Designing a minibinder against a glutaredoxin domain-containing protein

The target, a glutaredoxin domain-containing protein from Phlebobranchia, posed a problem of mixed chemistry. Its site set a tryptophan, tyrosines, a proline and a histidine among charged side chains, so a binder had to cover rings while accommodating polar groups.

Target sequence: EAQKYIEELIQKHPVIMFTKVHCPYCYQAKWAFDSINVKYEDVVLTQRPDAGIIQDVLLKMTGARTVPRVFINQKCIGGGSETSALNKQGDLERLVKDAG

Starting minibinder, 88 residues: SRAALQEAVFRLFDFVERRPYPRLLEELPDSPEGKEIARRFRRLADAIRAARASGRLSDRVAEETFEVLIDMYEALGLAESFDEDAVR

Backbone model:
């Protein structure tokens, strides 16, 4: 089922985000991770037939269906603004490393 | 990679400028906020052109690009379009 699949993806990838094309918030998050040389899994929802189902699951799991939905070590840290703020504070790198 | 992200930023900027209905810049409200966003966007266009010519997009210009486009999308009510199957 979709929820099980999404939970498996989040569990499998230390950093994963669900995104759409042409989204400045999404690039904001990606730029932050790239600036600290952290690889991330990018699940692009644009034009997927199951995009709405995935976003409904993300809404149930995190309280928001907006993109990006960003997870570090299975914890949702929010979207692009939150990711960028954490990076500027030096906390983004720490959150990634706490898993390992 | 940084190079791939730079290209994505350039493509996002082009997308904003070249949408097939009125350009997003032209849809901004005729208000102090809308005028400020438009001014920031025009300065950004110059910076992006320079970054393309040099092949180097600085962190500062990239961050300003995200901030301006986010403010523009919010002013136009487009931030919710990324939750979009509901809008569609």
């Amino acid at each position: 089922e979709a929820q099980k699949y999404i939970e498996e993806l989040i569990q499998k990838h230390p950093v994963i985000m669900f995104t759409k094309v042409h989204c400045p918030y999404c690039y904001q998050a990606k730029w932050a991770f790239d600036s600290i040389n952290v690889k991330y899994e990018d699940v692009v929802l644009t034009q997927r037939p199951d995009a709405g189902i995935i976003q409904d699951v993300l809404l149930k799991m995190t309280g928001a269906r907006t993109v990006p939905r960003v997870f570090i070590n299975q914890k949702c840290i929010g979207g692009g603004s939150e990711t960028s703020a954490l990076n500027k504070q030096g906390d983004l790198e720490r959150l990634v490393k706490d898993a390992g | 990679s940084r190079a791939a992200l730079q290209e994505a930023v350039f493509r996002l900027f082009d997308f904003v400028e070249r949408r097939p209905y009125p350009r997003l810049l032209e849809e901004l409200p005729d208000s102090p906020e809308g005028k400020e966003i438009a001014r920031r966007f025009r300065r950004l266009a110059d910076a992006i052109r320079a970054a393309r010519a040099s092949g180097r997009l600085s962190d500062r210009v990239a961050e300003e690009t995200f901030e301006v486009l986010i403010d523009m999308y919010e002013a136009l009510g487009l931030a919710e379009s990324f939750d979009e199957d509901a809008v569609r």

All structures and binding outcomes here were computed, not measured. Each variant was built on the best design so far, the incumbent, and compared with it. Every edit was made in the binder.

1. I70L changed a helix 3 residue that rested on target P24 and Y25. This edit tended to worsen predicted binding. Leucine reached the same residues, but binder E74 lost its hydrogen bond to target Y25, suggesting that side-chain branching mattered for the fit around that ring.

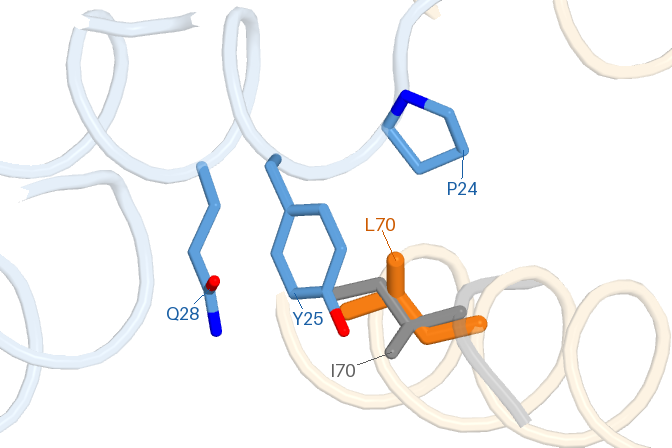
I70L is shown with the old side chain in gray, the new one in orange, and target P24, Y25 and Q28 in blue. Only one of the repeated predictions is pictured each time, with dashes for its possible hydrogen bonds; the description keeps to bonds found in a majority of the models.

2. L5F+D59E altered L5 in helix 1, which lay against target K30, W31 and D34, and D59 in helix 3, which hydrogen-bonded to W31. The modeled complex suggested looser binding than the incumbent's. The pose shifted, both new residues touched only W31, and the hydrogen bond disappeared, as did binder R2's salt bridge to target D34. Either larger side chain could have been responsible.

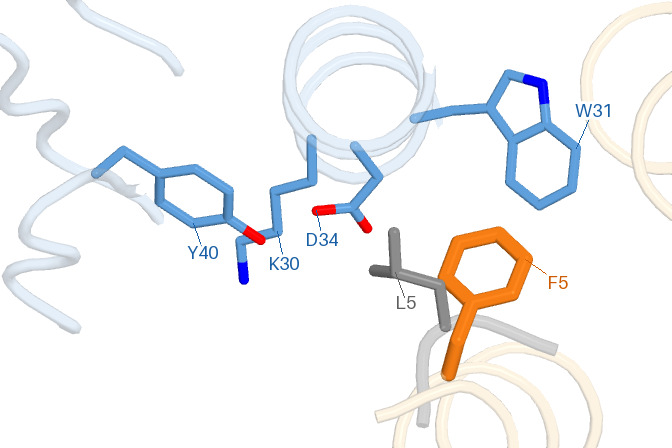
L5F is shown with target K30, W31, D34 and Y40.

3. A79G removed a loop methyl group that touched target Y25. The predicted outcome, compared with the incumbent, was a gain, and the edit was carried forward. Glycine made no lasting target contact, and binder F82 also left Y25. The lost contacts did not explain the gain, though glycine may have let the loop settle more comfortably.

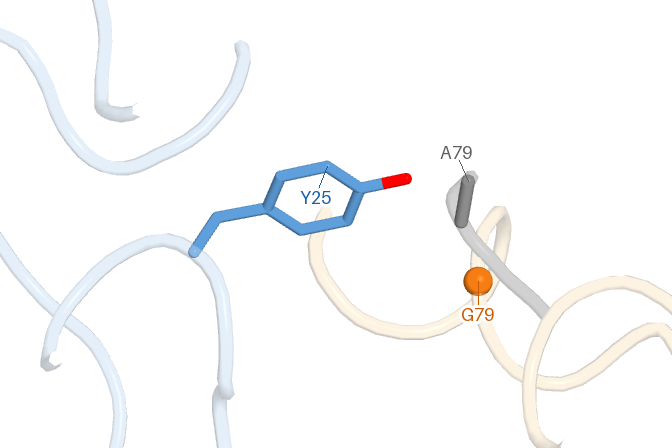
A79G is shown with target Y25.

4. L5K put a charge in place of the helix 1 leucine, which now contacted target Y27, K30, W31 and D34. Against the incumbent, it was predicted to lose heavily. Lysine retained only W31 and D34, and binder R2 lost its contacts with both, including the salt bridge. Together with the phenylalanine variant, this suggested a need for leucine's shape as well as its nonpolar surface.

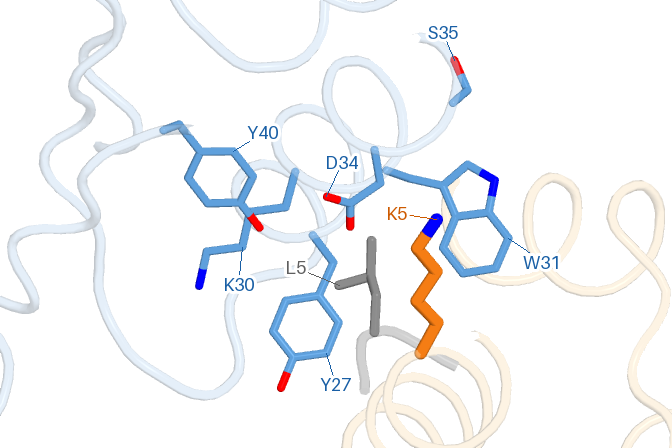
L5K is shown with target Y27, K30, W31 and D34.

5. F66M replaced a helix 3 ring that sat against target Y27, Q28 and W31. This edit was expected to worsen binding greatly. Methionine kept Y27 and Q28 but lost W31, and nearby contacts rearranged, with binder V9 trading target W31 for Y27. A flexible chain was probably a poor substitute for a broad, rigid ring among the target's aromatics.

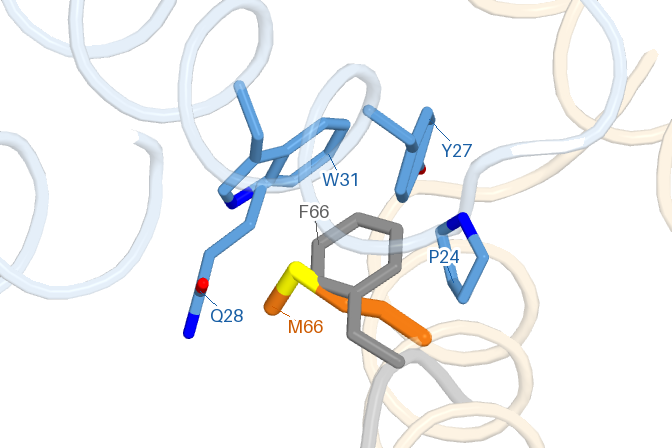
F66M is shown with target P24, Y27, Q28 and W31.

6. L69M+E74D changed two helix 3 residues: L69 touched target P24, and E74 hydrogen-bonded to target Y25. Modeling suggested that the pair loosened binding. Methionine still met P24, but aspartate only grazed Y25. Being one carbon shorter, it probably could not reach far enough for the hydrogen bond, although the two edits were not tested separately.

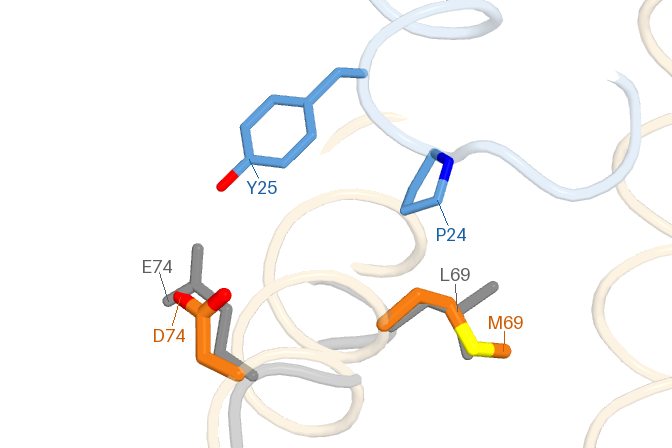
L69M+E74D is shown with target P24 and Y25.

7. F66M+E84R again replaced the ring lying on target Y27, Q28 and W31, and reversed the charge of a loop residue that brushed target K20. The computed outcome was a large loss. Arginine found no stable partner, while methionine this time kept all three contacts. Since F66M alone had fared similarly, it was the likelier cause: reaching the same residues apparently did not reproduce the ring's fit.

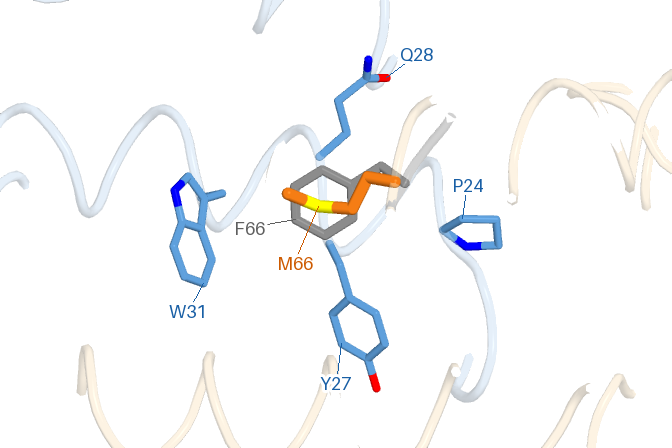
F66M is shown in this variant with target P24, Y27, Q28 and W31.

8. D59F exchanged helix 3's hydrogen-bond partner for target W31 for an aromatic ring. Against the incumbent, it lost by a wide margin in predicted binding. Phenylalanine leaned on W31 without the hydrogen bond, and binder R2 let go of target W31 and D34. New hydrogen bonds, from binder E80 to target S81 and binder E84 to target H22, did not compensate. Tryptophan's ring NH is a donor, and it probably needed an acceptor here.

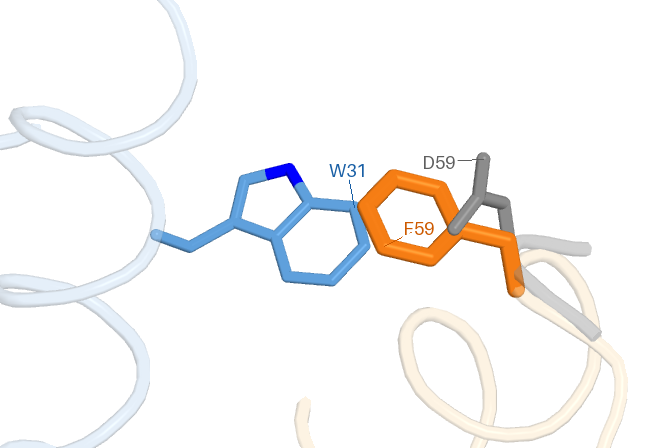
D59F is shown with target W31, with the old binder overlaid on the new pose.

9. A8G+S81N trimmed a helix 1 alanine that contacted target Y27 and enlarged a loop serine with no regular target partner. This pair tended to improve predicted binding, and both edits joined A79G in the incumbent. Glycine only skimmed Y27, while asparagine lightly touched target Q55, R65 and T66. Such faint contacts offered little explanation, and neither edit could be credited alone.

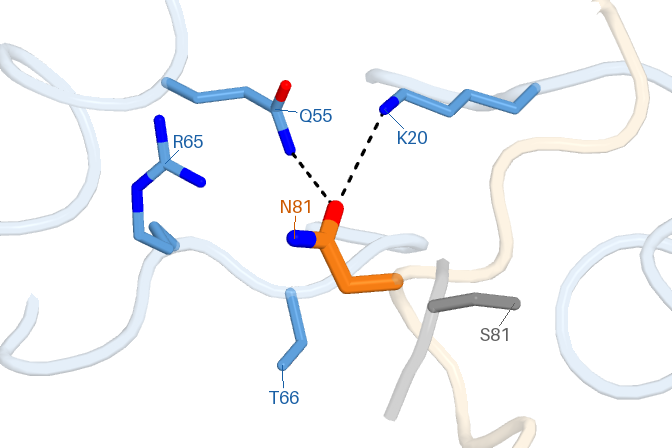
S81N is shown with target K20, Q55, R65 and T66, with the old binder overlaid on the new pose.

10. A62Q lengthened a small helix 3 residue tucked against target W31. The modeled complex pointed to weaker binding than the incumbent's. Glutamine still touched W31, and some contacts formed elsewhere, but binder V9 lost W31 and binder R2 lost its salt bridge to target D34. The added bulk may have crowded helix 1 away from the tryptophan.

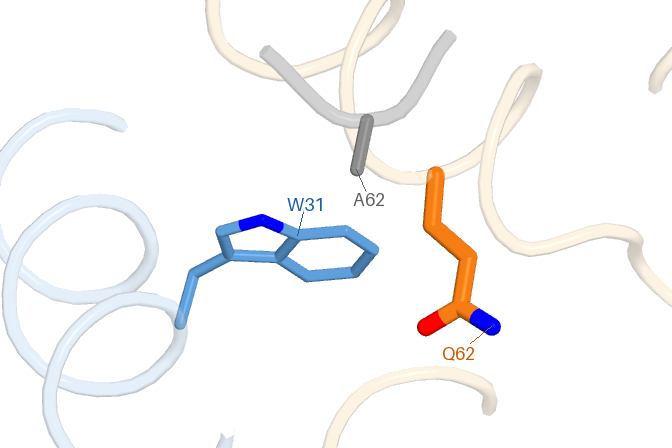
A62Q is shown with target W31.

11. G8R+E80D changed the helix 1 glycine that grazed target Y27 and a loop glutamate that lay on target Y25 and T66, hydrogen-bonding to the latter. The predicted result was a large loss. Arginine contacted Y27 but brought its positive charge near target K30, while aspartate kept only a T66 contact without the hydrogen bond. Repulsion, shortened reach or both could have accounted for it.

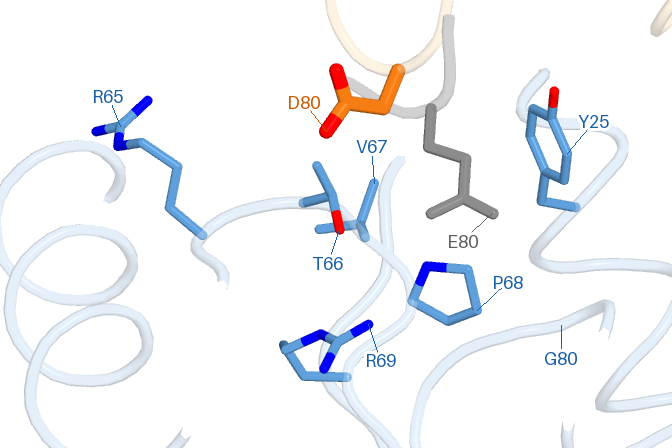
E80D is shown with target Y25, R65, T66 and nearby residues.

12. D30G+M72I edited a loop residue and a helix 3 residue, neither in sustained contact with the target. Against the incumbent, the pair was predicted to win on binding, and both edits were kept. The new residues made no steady contact either, so the interface gave no explanation. An indirect effect on the binder's own fold was possible.

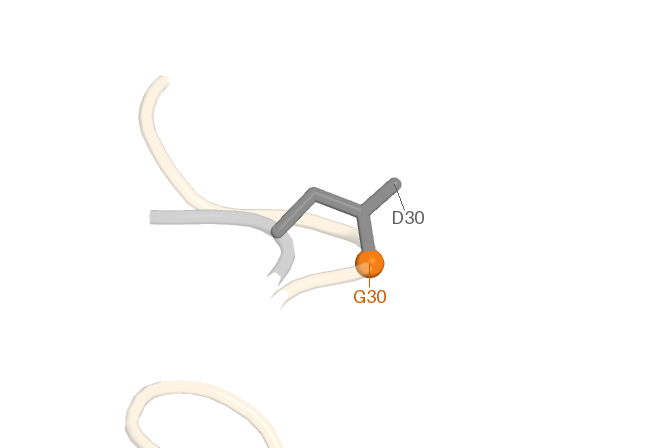
D30G is shown, with no target residue near enough to draw.

13. E26R+S58T reversed a helix 1 charge that had no consistent target contact and added a methyl group to a loop serine that brushed target W31. This pair tended to leave predicted binding alone, and the incumbent stayed. Arginine gained no partner and threonine remained at the fringe of W31, so both positions were probably too peripheral for these edits to matter.

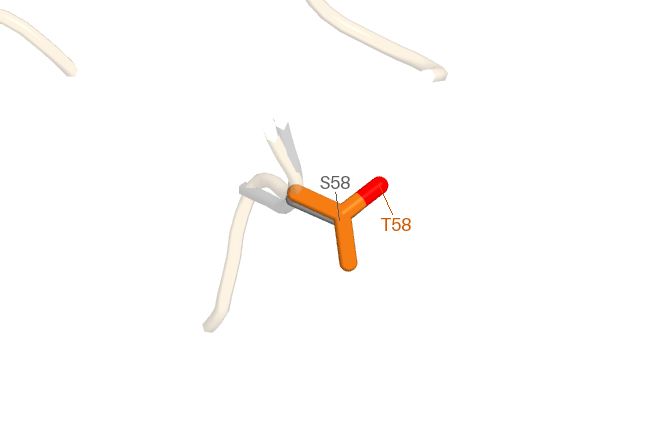
S58T is shown, with no target residue near enough to draw.

14. A62L+F82K enlarged the helix 3 alanine on target W31 and replaced a loop phenylalanine that by now rested on target K20 and H22. Modeling suggested much looser binding. Leucine touched W31, but binder V9 and L57 lost it, echoing the apparent crowding with A62Q. Lysine gave up both of the ring's contacts and only grazed target T66. Either edit could have outweighed a new salt bridge between binder D85 and target K20.

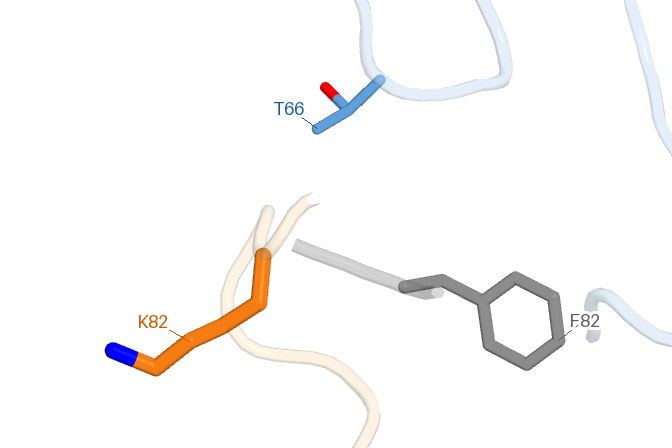
F82K is shown with target T66, with the old binder overlaid on the new pose.

15. G8A+D59L restored alanine where glycine skimmed target Y27 and replaced the aspartate hydrogen-bonded to target W31. Relative to the incumbent, the computed outcome was a large loss. Alanine regained its Y27 contact, leucine touched W31 without a hydrogen bond, and binder R2 and V9 no longer rested on target D34 and Y27, respectively. The resemblance to D59F implicated the missing acceptor, though G8A may have contributed.

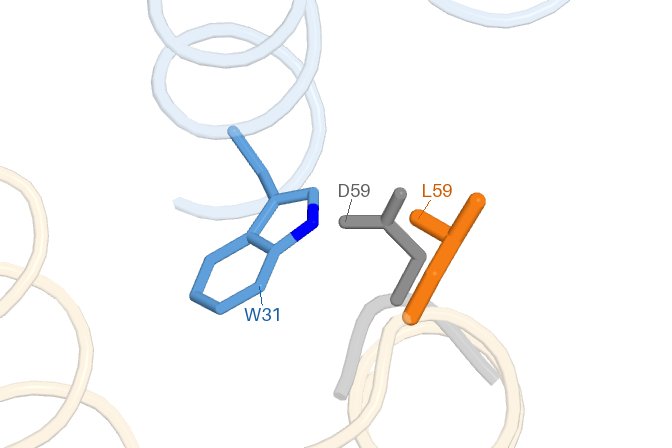
D59L is shown with target W31.

16. S58T+D59N changed the loop serine that brushed target W31 and the adjacent aspartate that hydrogen-bonded to it. Against the incumbent, the pair was predicted to tie, and it was not adopted. Threonine stayed marginal and asparagine preserved the hydrogen bond, although binder R2 lay less closely against target D34. Position 59 therefore seemed to need a short acceptor more than a negative charge, consistent with the longer glutamate's failure to keep the bond.

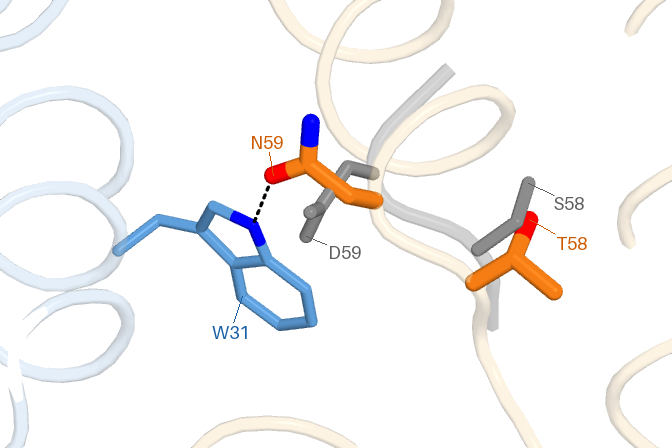
S58T+D59N is shown with target W31.

The best design overall was variant 12, carrying A8G+D30G+M72I+A79G+S81N. It was predicted to bind far better than the start, and its interface was modeled with confidence.

Final sequence: SRAALQEGVFRLFDFVERRPYPRLLEELPGSPEGKEIARRFRRLADAIRAARASGRLSDRVAEETFEVLIDIYEALGLGENFDEDAVR

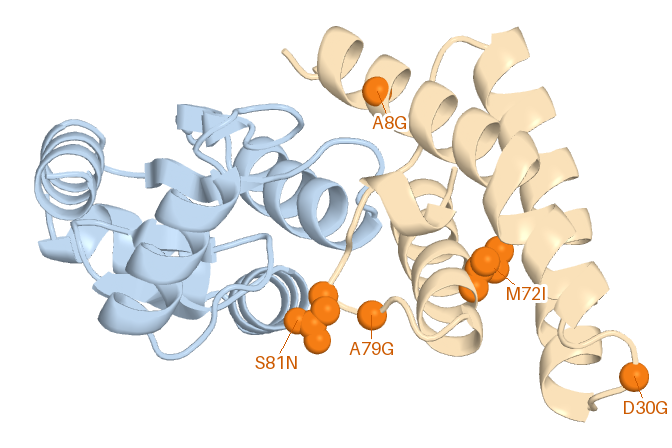
The final complex is shown with the target in pale blue, the binder in pale orange, and side chains that differ from the start as orange spheres.

The predictions favored a binder that surrounded target W31 with closely fitted side chains: leucine at position 5, a small alanine at 62, an aromatic ring at 66, and a short acceptor, aspartate or asparagine, at 59. Binder V9 and L57 completed that patch, and binder R2 formed a salt bridge with target D34. Around target P24 and Y25, the favored binder residues were L69, the beta-branched I70 and a glutamate at 74 long enough to hydrogen-bond. Binder L12, F15, Y73, F82 and E84 met target H22, although none was tested alone.

The predictions disfavored bulk at binder position 62, lysine at 5, methionine at 66 and nonpolar residues at 59. Paired edits also cautioned against shortening the acids at 74 and 80 or placing positive charge at 8 or 82. The predicted gains came from edits at or beyond the edge of the interface, with the central side chains left in place.